The ABM domain-containing protein from Actinomycetes poses an awkward chemical problem. The site is a helical surface rich in proline and leucine, with charged side chains scattered among them, so a binder has to cover nonpolar patches that offer few hydrogen bonds while leaving those charges paired or solvated. The candidate here is a 63-residue minibinder. All structures and binding effects described are computed, and none is measured.

Target sequence: MSDFLVYLDTSDVQPGKLGELKVAMEDLASFVEANEPRIIAYDVYFSDDGTRMNVLQVHQDLASLEFHLEVAGPRFPPIAPLVRLRTIEIFGAVNEELVKQLEAKTQLLGGTVIIRNLHAGFARVAV

Starting binder: MELTEYQKAVIQFGEEMIKLAIELHFSKESVRRMGKAYAQVYKEAGLDEYWKELKKDVDKYLQ

Here is the predicted structure of the unmutated complex.
């Protein structure tokens, strides 16, 4: 059974903040790439009209997401005034502690946590 | 001098996330990593005195 965990957040972009947000997210993504070797993917997406942002993360396991929250957490505050966080969706198995950490993040940034349980699937990982 | 919105957010995140990890009995390795990461950002934000107070909780947990 796959242990991969997918994190997807959805935020509204605050009016007039798109340019600043793009720069901040480039910086954050660079930090993540340099400091989180177990994360498989960290991608930032914007809607065509620039009003919606998604951050998609693919983690090898739950521990990778925990590590991300621990080391990158202090770097979330610069983002906070640039967006309104709507949801954090987690696809995969979680534990109570991780859910509490994600709920604390939404308490600080807005939004809600949604857990999606795996029913069927596979992961084909390049070697 | 009044704290910026950025500085307030750094303090809120540090207080909430570190104290929650301690409350949830995270491993010493995890709390040590968080402490290093938050210390760096508090320093960059000019919040050393605020970090000094939060660091007491971290140090106590790591003993």
């Amino acid at each position: 059974m796959s242990d991969f965990l997918v994190y997807l957040d959805t935020s509204d972009v605050q009016p007039g903040k798109l340019g600043e947000l793009k720069v901040a997210m480039e910086d954050l993504a660079s930090f993540v790439e340099a400091n989180e070797p177990r994360i498989i993917a960290y991608d930032v997406y914007f809607s065509d009209d620039g009003t919606r942002m998604n951050v998609l993360q693919v983690h090898q396991d739950l521990a990778s997401l925990e590590f991300h929250l621990e080391v990158a957490g202090p770097r979330f505050p610069p983002i906070a005034p640039l967006v309104r966080l709507r949801t954090i969706e987690i696809f995969g198995a979680v534990n109570e502690e991780l859910v509490k950490q994600l709920e604390a993040k939404t308490q600080l940034l807005g939004g809600t946590v949604i857990i999606r349980n795996l029913h069927a699937g596979f992961a084909r990982v390049a070697v | 001098m009044e704290l910026t919105e950025y500085q307030k957010a750094v303090i809120q995140f540090g207080e909430e996330m570190i104290k929650l990890a301690i409350e949830l009995h995270f491993s010493k390795e995890s709390v040590r990593r968080m402490g290093k990461a938050y210390a760096q950002v508090y320093k960059e934000a000019g919040l050393d005195e605020y970090w000094k107070e939060l660091k007491k909780d971290v140090d106590k947990y790591l003993q």

Residues numbered up to 63 in what follows are the binder's, and all higher numbers are the target's. The binder's first helix lays Y6, A9, V10 and F13 around target P77, then runs along the target helix spanning E97 to L109 with E16, M17, L20 and L24. Its second helix covers E70 to R75, with a hydrogen bond from S30 to E70 and salt bridges from R33 to E70 and from E44 to R75. Each mutant is made from, and compared with, the best design so far, which I call the reference.

A9Y improves predicted engagement of the target. The alanine, on the first helix, reaches only P77, whereas tyrosine extends to A80 and P81 as well. Aromatic faces sit well against proline rings, and the extra coverage probably accounts for the gain. This mutant becomes the reference.

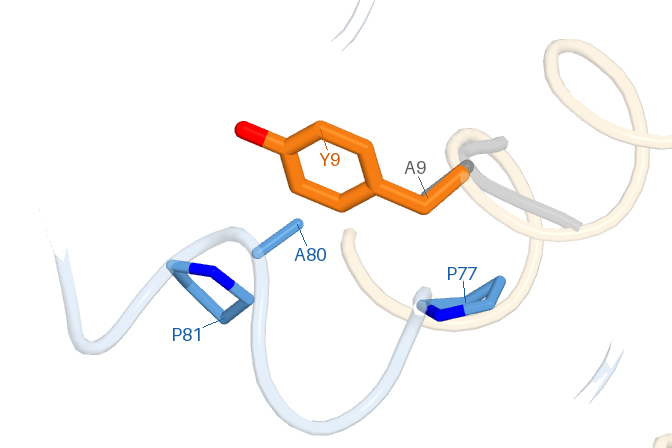
A9Y beside target P77, A80 and P81, with the old side chain in gray, the new one in orange and target residues in blue. Dashes in these pictures mark polar contacts in a single prediction; a bond that most other predictions lack is treated as absent in the text.

With L20I, modelled binding moves downward. Leucine rests against K100 and Q101, while isoleucine only grazes K100 and A104. The two are isomers, so this looks like a matter of shape, with branching next to the backbone costing reach. L20 stays.

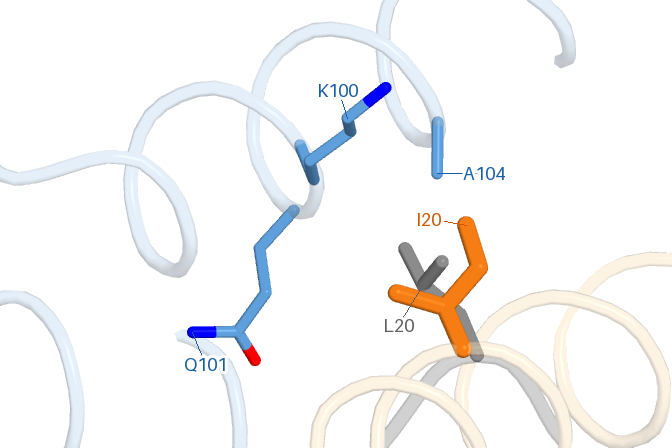
L20I with target K100, Q101 and A104.

Y9W+M34N is expected to bind far less readily. Y9 had covered P77, A80 and P81, and M34 on the second helix had leaned on E70, but the mutant cannot be placed reliably on the target. That leaves no new contacts to read and no way to divide the blame.

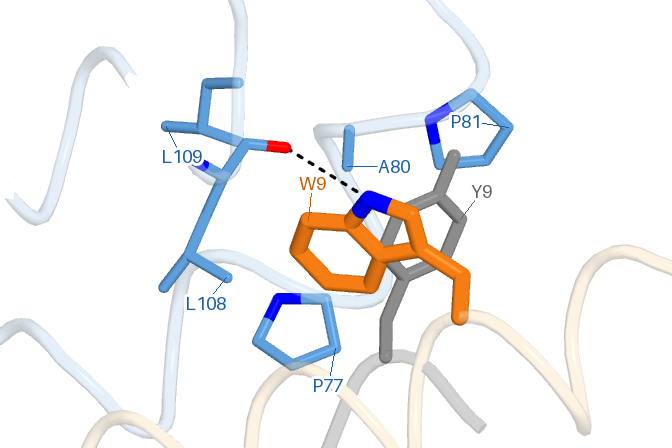
Y9W with target P77, A80, P81, L108 and L109.

F13Y+R33Y falls far below the reference in the prediction. F13 had nestled among F76, P77, L108 and L109, and R33 had touched F67 while pairing with E70. No dependable complex emerges. Tyrosine cannot reproduce a salt bridge, which is a plausible cost, though this pair alone does not separate the mutations.

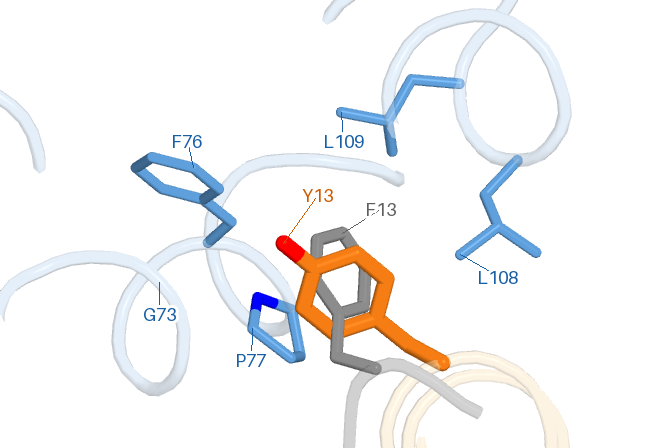
F13Y among target G73, F76, P77, L108 and L109.

F13I+Y38W is predicted to be much looser than the reference, again without a trustworthy binding geometry. It removes the ring at 13 and enlarges the one that met P74 from the second helix. Either a cavity or crowding could be responsible.

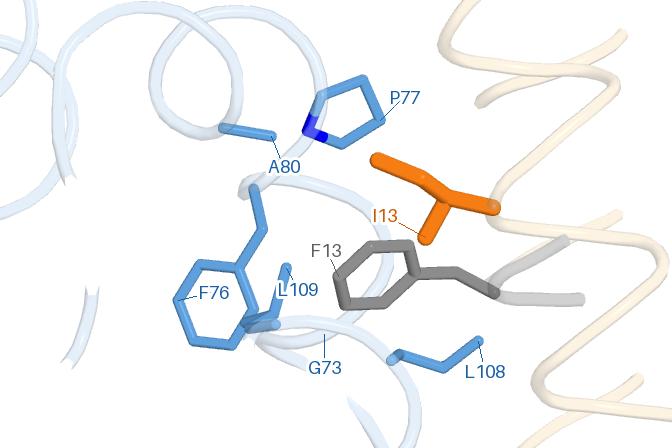
F13I with target F76, P77, A80, L108 and L109.

Computed binding deteriorates sharply with L20Y+S30N. The mutations alter both the leucine against K100 and Q101 and the serine that hydrogen-bonds to E70. Both replacements are bulkier, but the binder's placement is too uncertain to show whether size is the trouble.

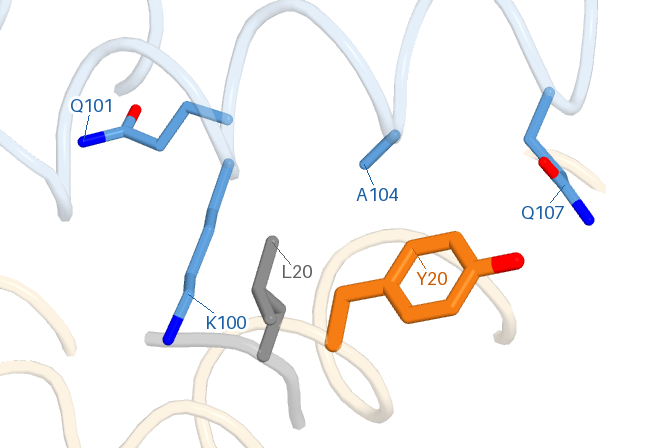
L20Y near target K100, Q101, A104 and Q107.

Q12S+M17D brings a loss in predicted engagement. Position 12 merely brushes L108 either way. At 17, aspartate exchanges methionine's contacts with Q101 and L108 for a salt bridge to K105, while L20 and L24 let go of K100. The ion pair may not repay the lost packing and the cost of desolvating a carboxylate. The reference still carries only A9Y.

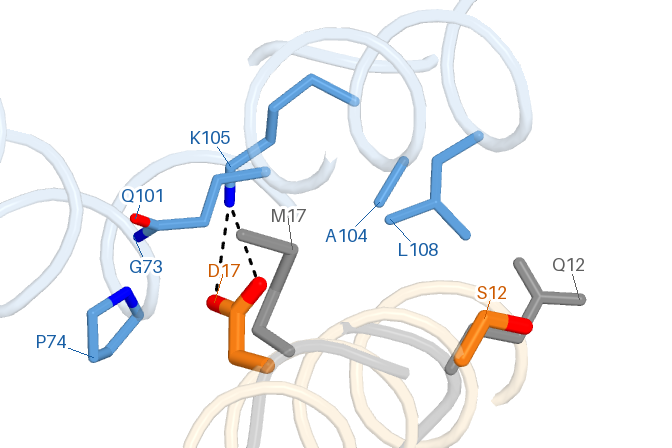
M17D and Q12S with target residues including Q101, A104, K105 and L108.

After Y6D+F13Y, modelled binding moves strongly upward. Position 6 shifts from P77 and P78 to P78 and P81. Y13 gives up F76 but retains P77, L108 and L109 and adds G73, P74 and K105, so it spans the proline-rich stretch and the neighboring helix more broadly. V10 picks up P78, although M17 loses L108 and F26 loses E97. It is tempting to credit the tyrosine, but neither mutation is tested alone. Its presence here does suggest that R33Y was the liability in the earlier pair, unless Y13 needs D6. Both mutations join A9Y in the reference.

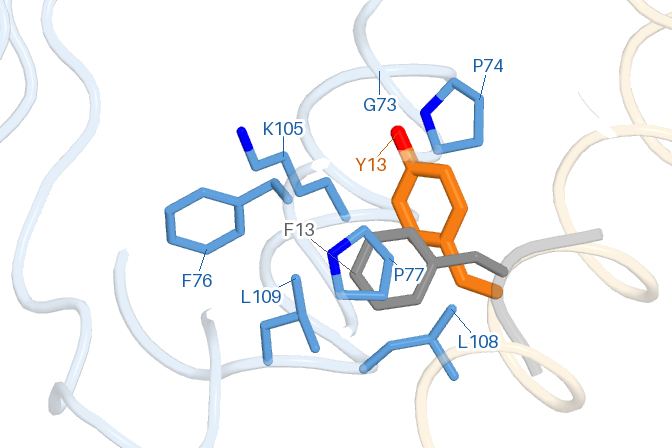
F13Y amid target G73, P74, F76, P77, K105, L108 and L109.

E16Q+E44D is expected to bind less readily. Q16 keeps L108 and adds A104, but the shorter acid at 44 loses the salt bridge to R75. D6 also slips off P78, and Y13 off P74. Either mutation could be at fault on this evidence, and neither is kept.

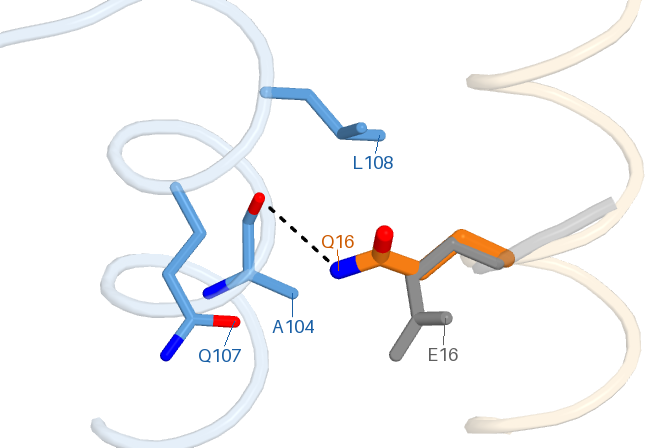
E16Q beside target A104, Q107 and L108.

The calculation places Y13W far below the reference. Tryptophan makes a hydrogen bond to the G73 backbone and reaches A104, but abandons P74 and L109. Nearby, D6 and V10 lose P78, and Y9 loses a contact it makes with L109 in the reference. I infer that the larger ring fits only by disturbing the early turns of the first helix.

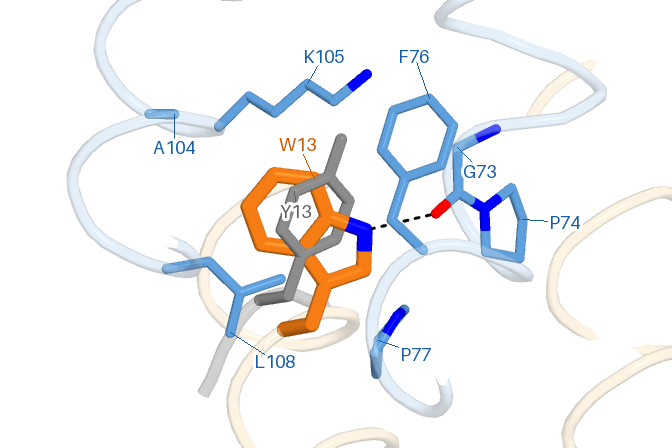
Y13W with target G73, P74, P77, A104, K105 and L108.

M34Y+V41I is predicted to be far looser. Y34 stays against E70 and adds hydrogen bonds to Q101 and the L69 backbone, while I41 keeps valine's partners, P74 and R75. However, the whole binder shifts, parting D6 from P78, Y9 from L109 and Y13 from G73. The added bulk seems to buy local bonds at the expense of the overall fit.

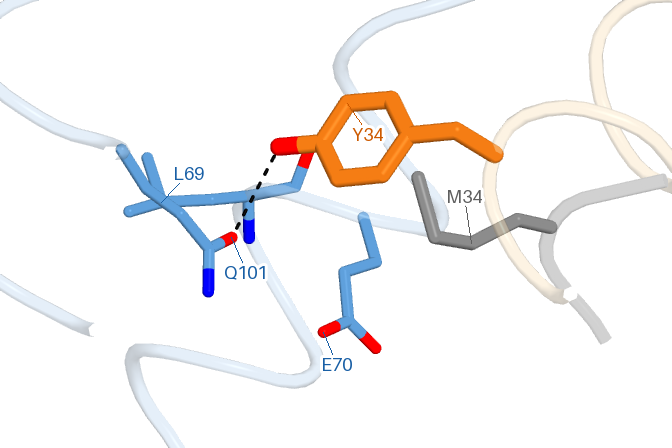
M34Y with target L69, E70 and Q101.

Computed binding deteriorates badly with M17F. The ring contacts A104 and L108 in place of methionine's Q101, and L20 gains neighbors too, yet D6 and V10 leave P78 and Y9 leaves L109. A rigid ring in mid-helix probably reseats the binder where flexible methionine can adapt.

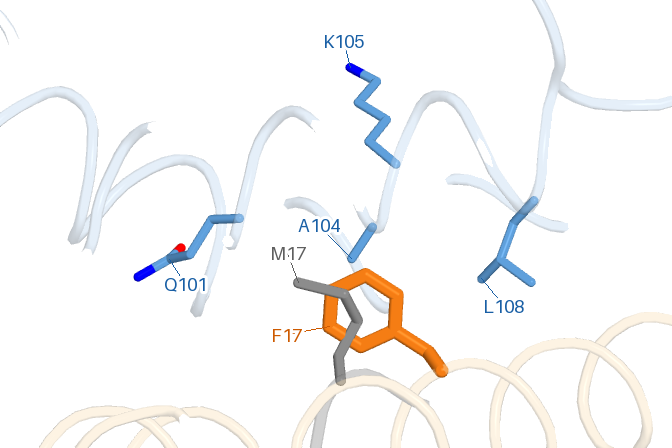
M17F facing target Q101, A104, K105 and L108.

For D6F+E16I, the predicted outcome is a large loss. F6 holds P78 but not P81, and I16 trades glutamate's contact with L108 for a glancing one with A104. Y13 regains F76 while losing P74 and L109. Removing both acids could also weaken attraction to the site's basic residues, though the individual effects are unresolved.

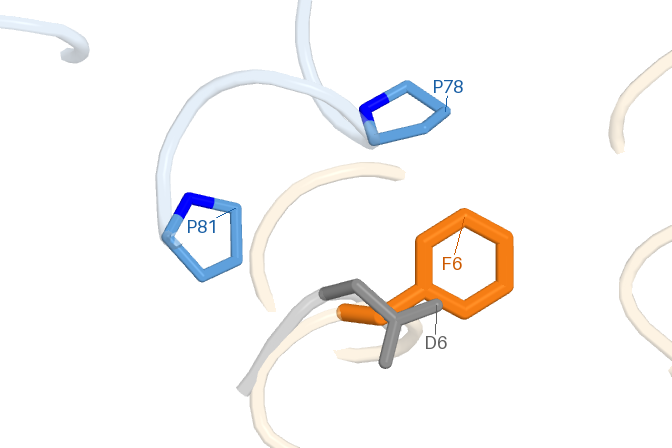
D6F next to target P78 and P81.

L20F+E44A sends modelled binding steeply downward. It replaces the leucine at K100 and Q101 and deletes the charge that paired with R75, and no reliable complex results. Every replacement tried at 20 has been part of a losing mutant, although only L20I isolates that position.

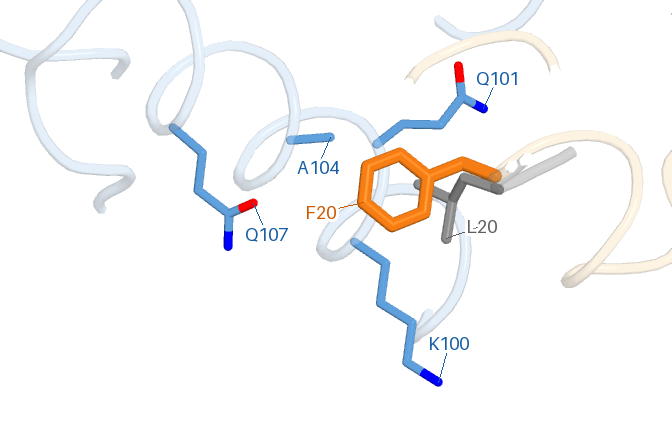
L20F with target K100, Q101, A104 and Q107.

With Y9M+V10S, the binder is expected to engage less readily. Methionine keeps P77 and L109 and finds L108, but uncovers A80 and P81. Serine only skims the prolines where valine sat against P78. Thinner nonpolar cover of this patch is a reasonable explanation, and both mutations may contribute.

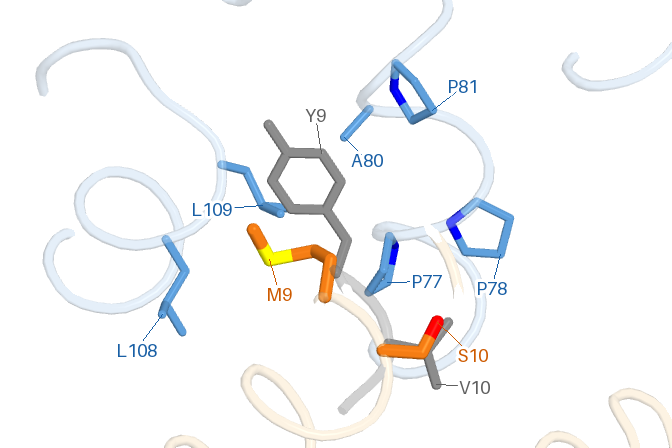
Y9M and V10S with target P77, P78, A80, P81, L108 and L109.

E44D alone comes out about level with the reference in the prediction. The R75 salt bridge disappears and no stable contact replaces it, so it seems to contribute little, as is common for solvent-exposed ion pairs. That points to E16Q, alone or in combination, as the source of the loss in E16Q+E44D. The reference keeps E44.

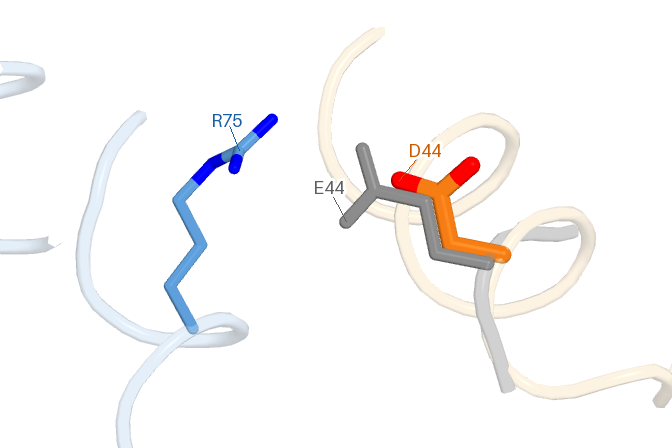
E44D and target R75.

A37Y is predicted to bind much more loosely. On the second helix, tyrosine touches V71 just as alanine does and finds no new partner, while D6, Y9 and V10 lose their contacts with P78 or L109. The large ring may act as a wedge whose effect is felt on the other helix.

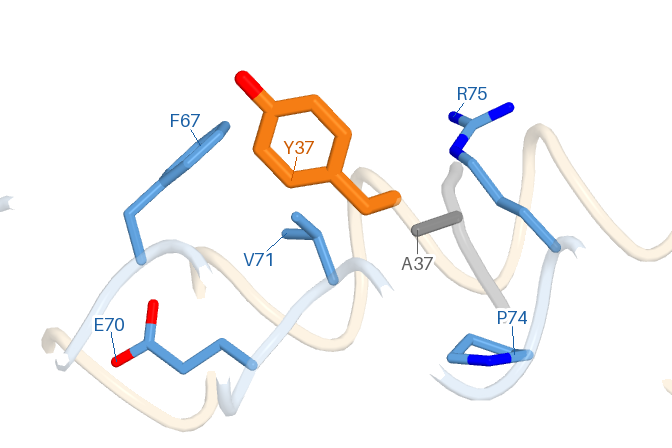
A37Y among target F67, E70, V71, P74 and R75.

Computed binding deteriorates with Y9F. Without the hydroxyl, the ring retains P77, A80 and L109 but swaps P81 for L108. D6 and V10 lose P78, and Y13 loses P74. No hydrogen bond to the target is seen for Y9, so its advantage may lie in reach or ring placement.

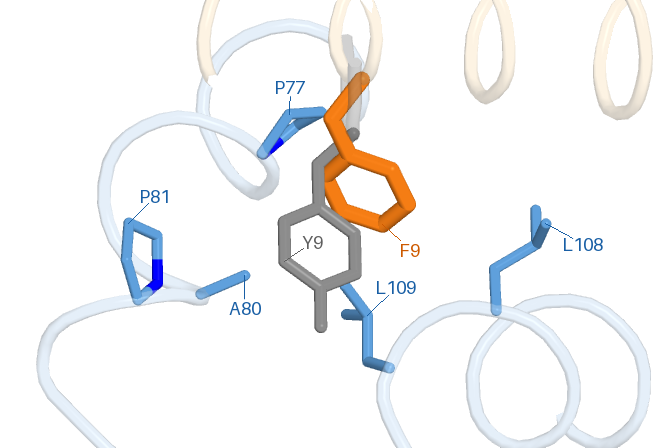
Y9F with target P77, A80, P81, L108 and L109.

The best design overall is therefore Y6D+A9Y+F13Y, which is predicted to bind far better than the start, with a confidently modelled interface.

Final binder: MELTEDQKYVIQYGEEMIKLAIELHFSKESVRRMGKAYAQVYKEAGLDEYWKELKKDVDKYLQ

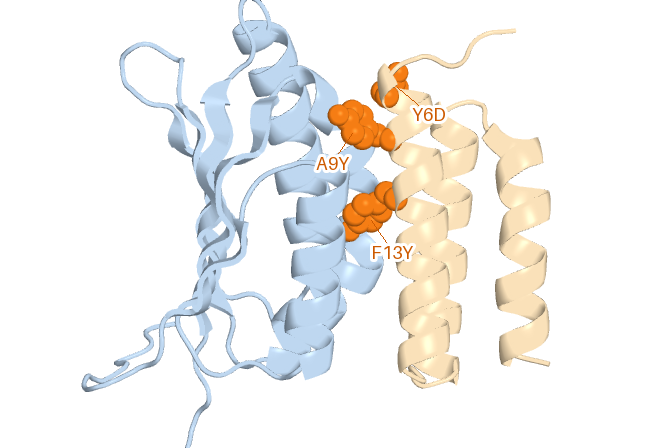
The whole final complex, with the target in pale blue, the binder in pale orange and the side chains that differ from the start as orange spheres.

For this target, the predictions favor a first helix seated closely against the prolines from P74 to P81, with tyrosines at binder positions 9 and 13 linking them to the L108 and L109 patch. Tyrosine beats alanine and phenylalanine at 9, and tryptophan at 13, where its gain over phenylalanine comes together with aspartate at 6. Farther along, they favor flexible methionine at 17, leucine at 20 and a small alanine at 37. Valine at 10, glutamate at 16, and S30, R33 and M34 around target E70 are worth retaining on the weaker evidence of paired mutations, whereas the salt bridge from 44 appears dispensable.

The main thing to avoid is extra bulk in the middle of the interface, even when it offers a new hydrogen bond. Many of the mutants predicted to be weaker gain a local contact while losing their hold on target P78, so a mutation is best judged by whether the rest of the binder stays seated.